Side-chain changes in a nanobody modeled against a Staufen RNA-binding domain

The target was the DRBM domain of the double-stranded RNA-binding protein Staufen homolog from Aplysia californica: NPISRLIQIMQAQKKKEPVYTLVTERGLPRRREFIVQVEVEDKTCPGSGPNKKLAKRAAAEAMLQLLGY

The starting binder was a nanobody (VHH) of 121 residues: EVQLVESGGGLVQAGGSLRLSCAASGFTFSGYQMDWYRQAPGKQRVVVASIISPSIVGYSNSVKGRFTISRDNAKNTVYLQMNSLKPEDTAVYYCAARDPKDKGPYAEKYWGQGTQVTVSS

Co-folded model of the target and the binder:
């Protein structure tokens, strides 16, 4: 679970926990796209998905990759 | 030999725009993370934008909403579109490349020589 993994990494480094924000939701009613951003320190990374939970997971996974995990 | 060559810097008035390019060679470009860093006089070099793929991008809070990173894997080139430029964006901008398979905070990075961006008020 990338959300849990990102939290664990931040806690192990004694850094602030990731902050998630819903940026937008768009598309037709049957095909909604949710965009969530995650902020870690001074870096922000978006993720998208068909619901808020999956968009949050995508943002966490992208941040993990950008951080080198 | 890995080479990263930045271009597109220059002098621009506040509120203006510039587009930086970084041409890469010597590695499998499409698989690497590409970053733009900047270093203002007397300051540490800091990351401003990062890209692995069009869906995996990150920005520093100071440039989010104003700068856009993109890449063209067919041209082995990464771009930084800089809009709404401010005097505090004045810095030498560096392109960097990292193999995402080389994990950890000390993974080897390759650097360009930098391009100067000067934003006058």
């Amino acid at each position: 679970n990338p959300i849990s993994r990102l939290i664990q990494i931040m806690q192990a480094q004694k850094k602030k926990e990731p902050v998630y924000t819903l940026v937008t939701e768009r598309g037709l009613p049957r095909r909604r796209e949710f965009i969530v951003q995650v902020e870690v320190e001074d870096k922000t990374c978006p993720g998208s998905g068909p619901n808020k939970k999956l968009a949050k997971r995508a943002a966490a996974e992208a941040m993990l990759q950008l951080l080198g995990y | 030999e890995v080479q990263l060559v930045e271009s597109g810097g220059g002098l621009v008035q506040a509120g203006g725009s510039l587009r930086l390019s970084c041409a890469a060679s010597g590695f499998t470009f499409s698989g690497y993370q590409m970053d733009w860093y900047r270093q203002a006089p007397g300051k540490q070099r800091v990351v401003v934008a990062s890209i692995i793929s069009p869906s995996i991008v990150g920005y520093s809070n100071s440039v989010k909403g104003r700068f856009t990173i993109s890449r063209d894997n067919a041209k082995n080139t990464v771009y930084l579109q800089m809009n709404s430029l401010k005097p505090e964006d004045t810095a030498v901008y560096y392109c960097a490349a990292r193999d995402p398979k080389d994990k950890g905070p000390y993974a080897e990075k390759y650097w360009g020589q930098g391009t100067q961006v000067t934003v006058s008020s």

The site combined a helical patch of the target (Ala62, Met63, Gln65 to Leu67), strand residues (Gln37, Glu39, Lys43 to Pro46) and the loop residues Asp42, Gly68 and Tyr69. Numbering ran sequentially along each chain, without an antibody scheme. All structures were computed, and the effects on binding were estimated from them without experimental testing.

On the helix, the binder's Gln33 in CDR1 and Ile52 and Ile56 in CDR2 gathered around target Leu66. Along the target strand, binder Val57 rested on Pro46, Tyr59 paired its backbone with that of Thr44, and Ser50 hydrogen-bonded to Lys43. In the framework, Asn61 hydrogen-bonded to target Glu39, Asp42 and Thr44, and Lys64 to Gln37. From CDR3, Arg98 and Gly104 bonded to the target backbone at Gln65 and Gly68, respectively. This design served as the current lead at the outset.

The first candidate combined Q33L and S50I and was predicted to weaken binding. Binder Gln33 had lain against target Leu66, while Ser50 had bonded to Lys43. Both replacements were hydrophobic, and isoleucine lacked the serine hydroxyl. Lost polarity or crowding may have contributed, but the candidate could not be placed reliably on the target, and the starting design was kept.

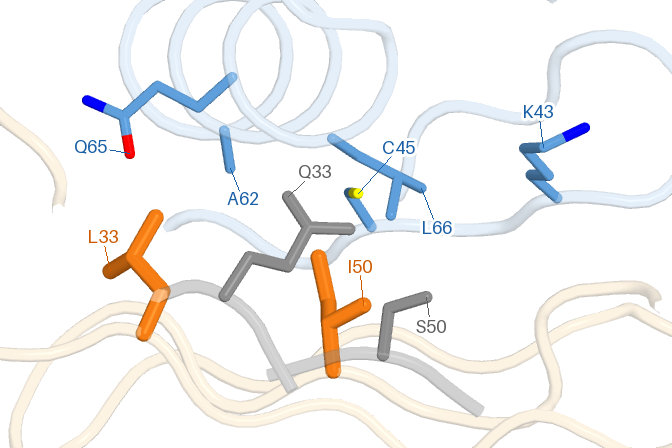
Q33L and S50I near target Lys43 and Leu66, with old side chains in gray, new ones in orange and target residues in blue. In every panel, a dashed line is a polar contact in that particular model; the text follows the consensus of the predictions, so the two can differ.

Together, S53T and Y106D were predicted to leave binding about the same. Neither binder position made a lasting contact with the target before or after the change, which may explain why even exchanging an aromatic ring for an acid was tolerated. The pair was not retained.

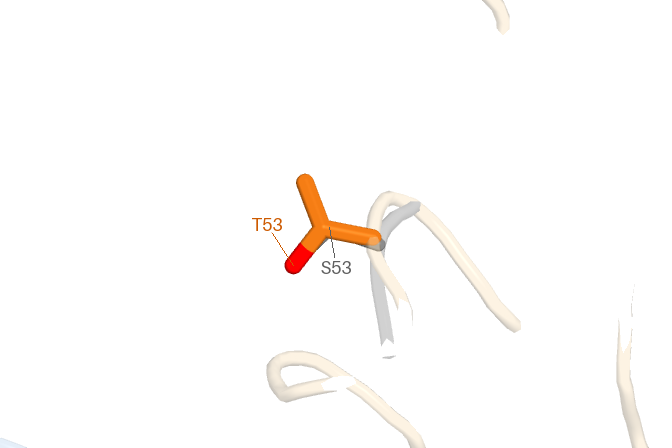
S53T, with no target residue close enough to be drawn.

The change G58L in CDR2 was predicted to diminish binding sharply. Binder Gly58 had only grazed target Thr44, Cys45 and Leu66, where strand and helix met. Leucine added bulk and restricted the backbone, either of which might have been hard to accommodate in this particular sequence, although no dependable model of the complex emerged to show it. The candidate was set aside.

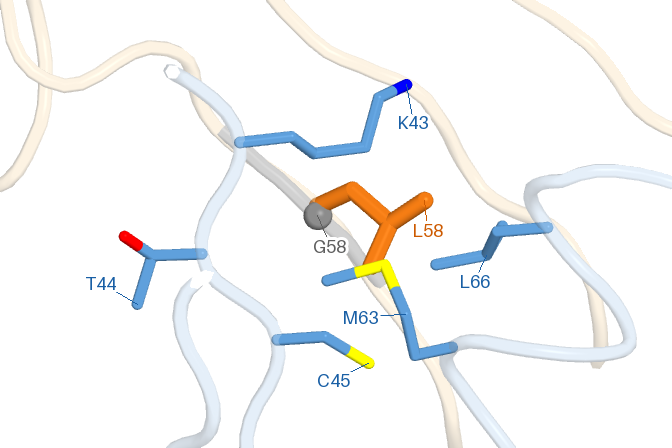
G58L overlaid on the earlier pose, beside target Lys43, Thr44, Cys45, Met63 and Leu66.

A candidate carrying P100L in CDR3 was predicted to strengthen binding and became the current lead. Neither the binder's Pro100 nor the new Leu100 touched the target consistently, so the contacts did not explain the gain. Removing the proline ring may have let the loop settle more favorably.

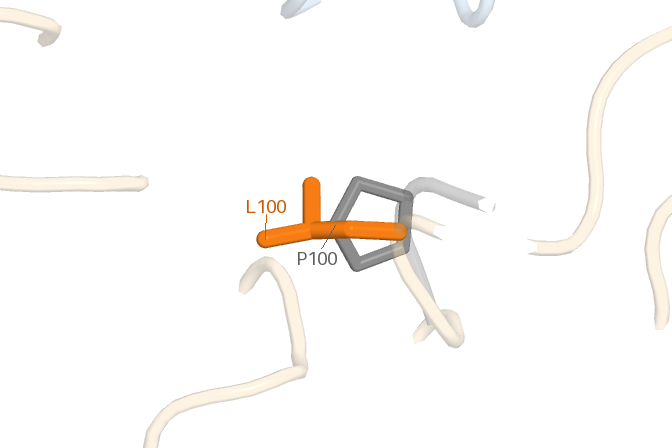
P100L, with no target residue within drawing range.

On this background, G58L with K101A was predicted to weaken binding greatly. Binder Gly58 had lightly brushed target Lys43, Thr44, Cys45 and Leu66, whereas binder Lys101 had no stable partner. The candidate's position on the target was uncertain, and it was dropped. Its resemblance to the earlier G58L result suggested that the leucine was responsible.

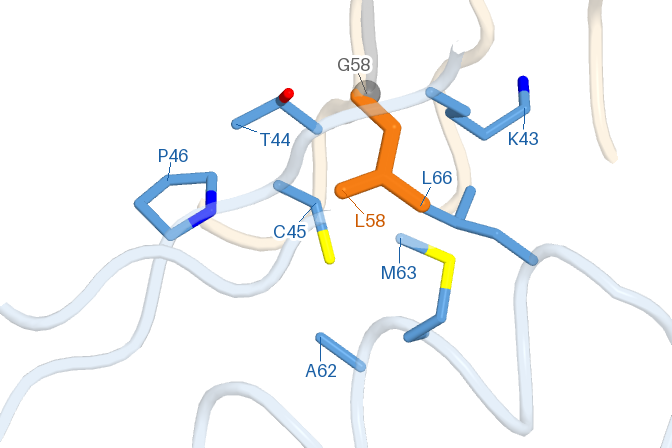
G58L superimposed on the earlier pose, near target Lys43 to Pro46, Ala62, Met63 and Leu66.

When G58L alone was added to the current lead, it was predicted to diminish binding severely. The glycine's faint contacts with the target strand and Leu66 again gave way to an unresolved complex. The loss therefore did not require K101A, and P100L was not enough to accommodate the leucine. The current lead stood.

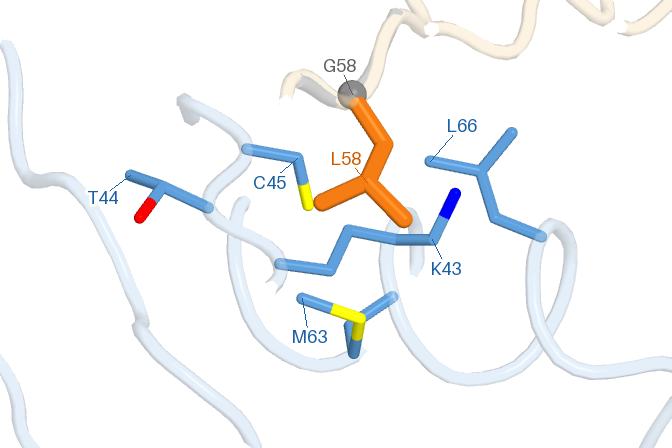
G58L laid onto the earlier pose among target Lys43, Thr44, Cys45, Met63 and Leu66.

Two changes in CDR3, R98I and G104P, were predicted to weaken binding drastically. Binder Arg98 had hydrogen-bonded to the backbone of target Gln65, and the backbone of binder Gly104 to that of target Gly68. An isoleucine side chain cannot donate a hydrogen bond, and proline both stiffens a loop and lacks a backbone amide hydrogen, so either change might have released CDR3 from the end of the helix. No reliable arrangement of the two proteins was obtained, and the candidate was discarded.

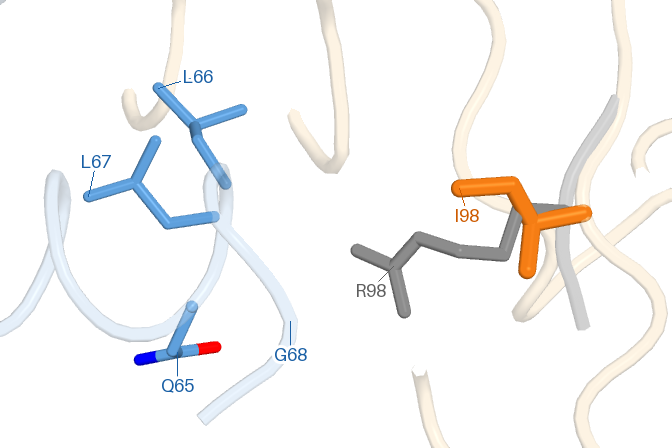
R98I overlaid on the earlier pose, with target Gln65, Leu66, Leu67 and Gly68.

The charge reversal E108K in CDR3 was predicted to have little effect on binding and was not adopted. Neither glutamate nor lysine engaged the target steadily from this position. Elsewhere, the hydrogen bond from binder Ser50 to target Lys43 disappeared, which suggested that it was dispensable and that its loss alone was a poor explanation for the first candidate's result.

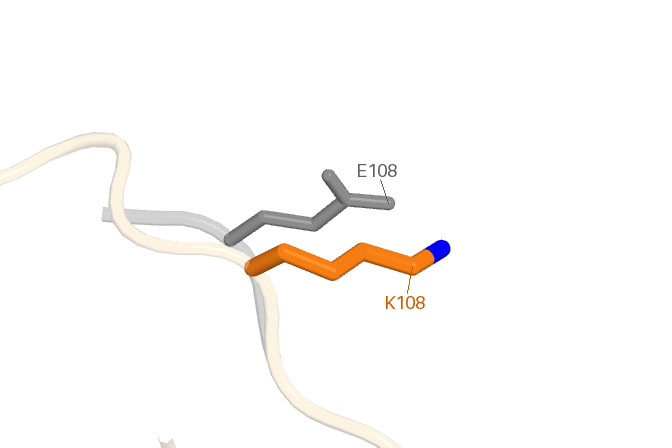
E108K, with no target residue near enough to appear.

The CDR2 pair I52R and S55L was predicted to diminish binding markedly. Binder Ile52 had pressed against target Gln65 and Leu66, while binder Ser55 had only just reached target Pro46. Arginine put a long, charged side chain where a compact hydrocarbon had covered a leucine, which was a plausible cause of the loss. However, the complex could not be modeled with confidence, and a contribution from S55L could not be excluded. Neither change was kept.

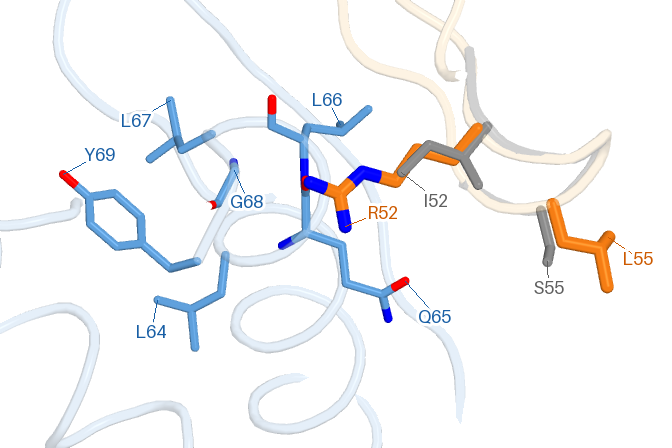
I52R and S55L superimposed on the earlier pose, alongside target Leu64 to Tyr69.

At the same position, I52F was predicted to weaken binding by a wide margin. Phenylalanine preserved the hydrophobic character that had suited target Leu66, yet the candidate found no settled placement. Its broad, flat ring may have fitted poorly into the space that isoleucine occupied against Gln65 and Leu66. Hydrophobicity alone was apparently insufficient here, and Ile52 remained.

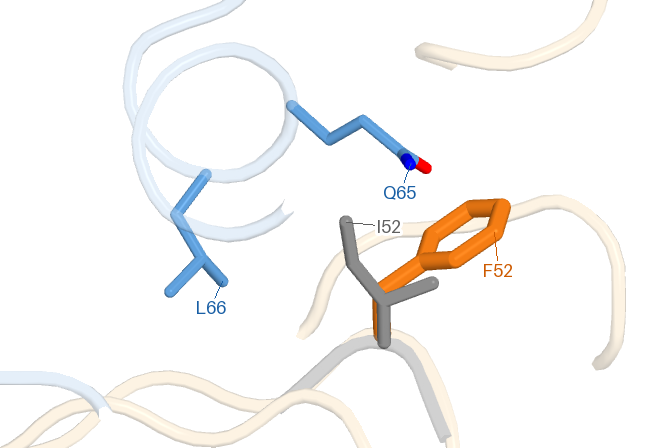
I52F laid onto the earlier pose next to target Gln65 and Leu66.

Combining G58L with E108K was predicted to boost binding greatly, and this candidate, which also carried P100L, became the current lead. Where binder Gly58 had merely skimmed the surface, Leu58 packed against target Lys43, Met63 and Leu66. It thus spanned strand and helix, among methionine, leucine and lysine side chains whose nonpolar portions suited it. Binder Lys108 still made no persistent contact. Elsewhere, binder Lys103 came to rest on target Gly68, and the bond from binder Ser50 to target Lys43 was lost, as it had been with E108K alone.

Neither change could take the credit by itself, since on the same background G58L had been strongly unfavorable and E108K roughly neutral. One possibility was that Lys108 indirectly favored an arrangement in which target Lys43 left the serine and became available to the leucine. The contacts did not reveal how such a coupling would work, but the comparison showed that the single changes were a poor guide to their combination.

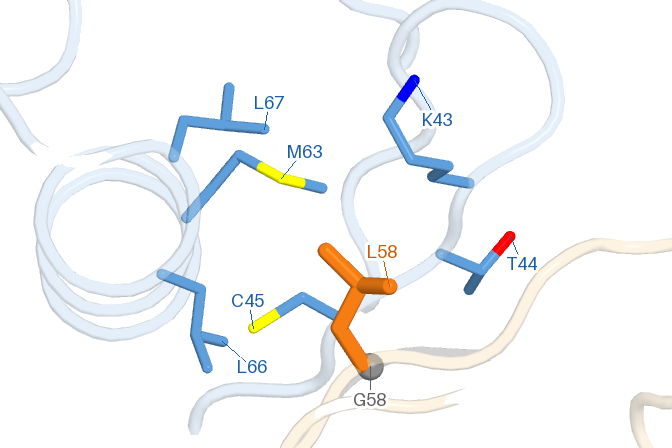
G58L among target Lys43, Thr44, Cys45, Met63, Leu66 and Leu67.

Introduced into this design, K103Y was predicted to diminish binding steeply. Binder Lys103 had lain against target Gly68, a residue that offers only backbone. A flexible lysine may have followed that surface more readily than a rigid aromatic ring, and the change might also have disturbed the neighboring bond from binder Gly104. The model was too uncertain to distinguish these explanations, and the lysine was retained.

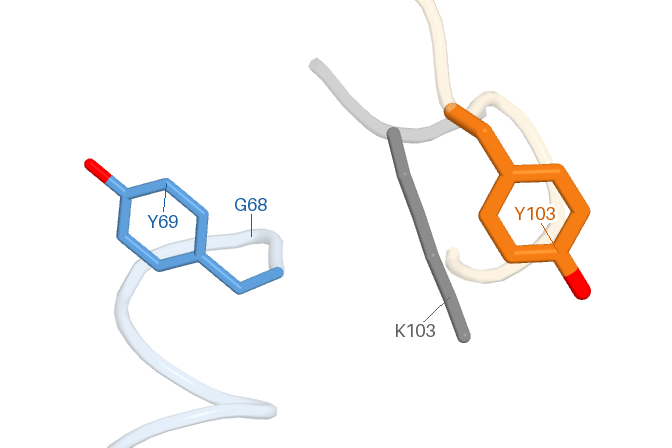
K103Y overlaid on the earlier pose near target Gly68 and Tyr69.

A candidate with S50R and R98K was predicted to weaken binding substantially. Binder Ser50 had made only glancing contact with target Leu66, whereas Arg50 packed against it and hydrogen-bonded to its backbone. Binder Lys98, however, lost the bond that arginine had made to the backbone of target Gln65, despite keeping the positive charge. The nanobody also shifted on the target, so that its Gln33 lost both packing and a hydrogen bond to the backbone of Leu66, and its Leu58 parted from Met63. Arg50 may have displaced Gln33, or the shorter lysine may have loosened CDR3. In either case, the new contacts did not appear to compensate for those lost, and the current lead was unchanged.

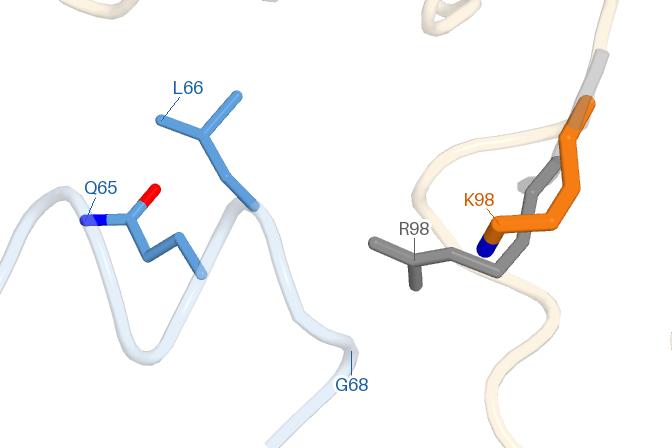
R98K with target Gln65, Leu66 and Gly68.

The change I52L was predicted to diminish binding sharply. Leucine has the same mass as isoleucine and similar hydrophobicity, but branches one carbon farther from the backbone. With that small difference, the packing against target Gln65 and Leu66 gave way to a poorly defined complex. Taken with I52F, the result suggested that this position depended on the particular shape of isoleucine, which was again kept.

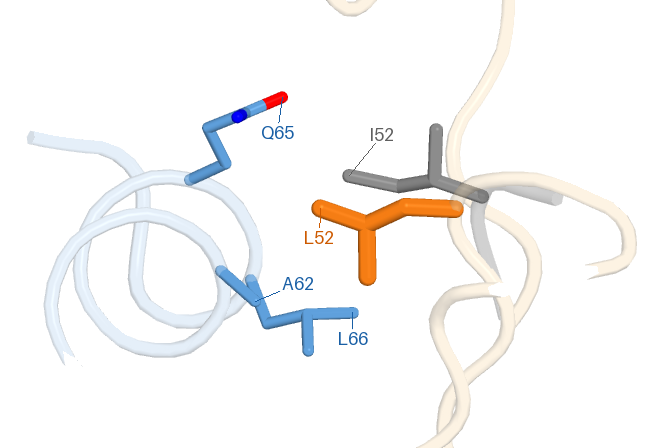
I52L superimposed on the earlier pose, beside target Ala62, Gln65 and Leu66.

Placing glutamine at two positions, through I52Q and R98Q, was predicted to weaken binding severely. The first change brought a polar amide to the binder's hydrophobic contact with target Leu66. The second kept a hydrogen-bond donor, but one that was neutral and perhaps too short to reach the backbone of target Gln65. No trustworthy placement resulted, the two effects could not be separated, and the pair was rejected.

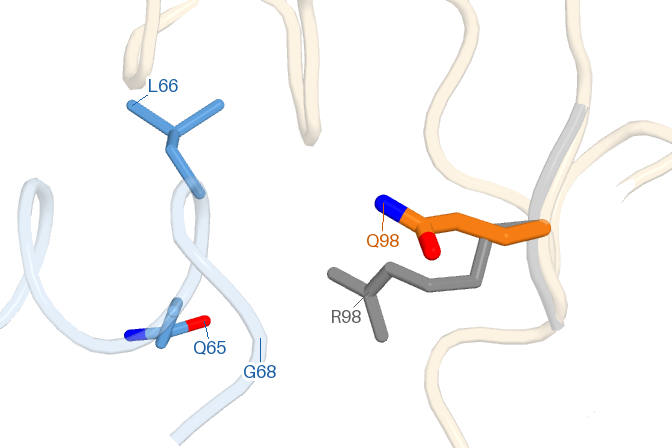
R98Q laid onto the earlier pose, near target Gln65, Leu66 and Gly68.

Jointly, I56S and G104L were predicted to diminish binding greatly. Binder Ile56 had covered target Ala62 and Leu66, a nonpolar surface that a small, polar serine was unlikely to match. Leucine at binder position 104 retained the backbone groups needed to bond with target Gly68, but may have disfavored a conformation open to glycine. Either change could have accounted for the unresolved complex, and neither was carried forward.

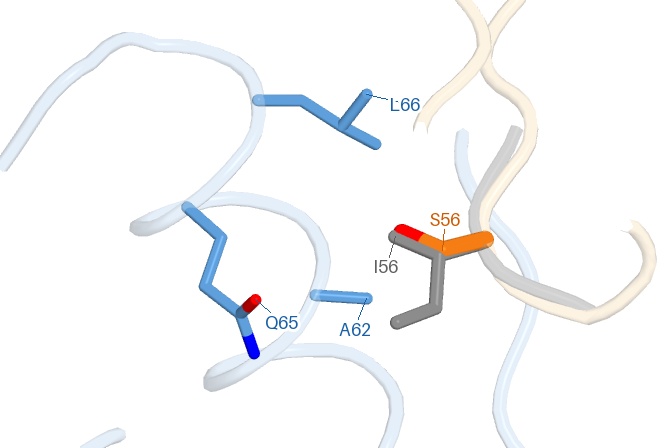
I56S overlaid on the earlier pose, with target Ala62, Gln65 and Leu66.

The best design overall carried G58L, P100L and E108K. Its interface was modeled with confidence, and the three changes together were predicted to strengthen binding greatly relative to the start. Its sequence was: EVQLVESGGGLVQAGGSLRLSCAASGFTFSGYQMDWYRQAPGKQRVVVASIISPSIVLYSNSVKGRFTISRDNAKNTVYLQMNSLKPEDTAVYYCAARDLKDKGPYAKKYWGQGTQVTVSS

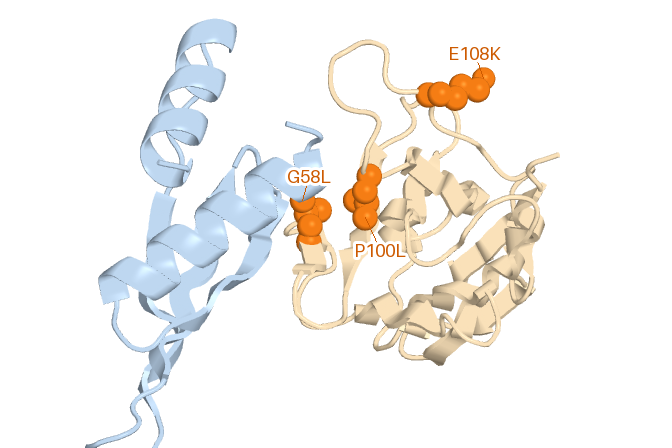
The whole final complex, with the target in pale blue, the binder in pale orange and the side chains that differed from the start as orange spheres.

The predictions favored a binder that surrounded target Leu66 with closely fitted side chains: isoleucine at positions 52 and 56, a glutamine at 33 that both packed and hydrogen-bonded, and a leucine at 58 that also reached target Met63 and Lys43. That leucine was favorable only in the company of binder Lys108, which, like the beneficial Leu100, made no steady contact itself. Along the target strands, binder Val57, the Tyr59 backbone and the polar framework residues Asn61 and Lys64 supplied further contacts, although they were never varied. At the end of the helix, the favored design offered Arg98 as a long hydrogen-bond donor, with Lys103 and Gly104 against target Gly68.

The predictions argued against replacing binder Ile52, even with another hydrophobic residue, against tyrosine at 103, and against introducing Leu58 without Lys108. Changes at binder positions 33, 50, 56, 98 and 104 also accompanied predicted losses, but these were made only in pairs, so the case for preserving each one individually was less certain.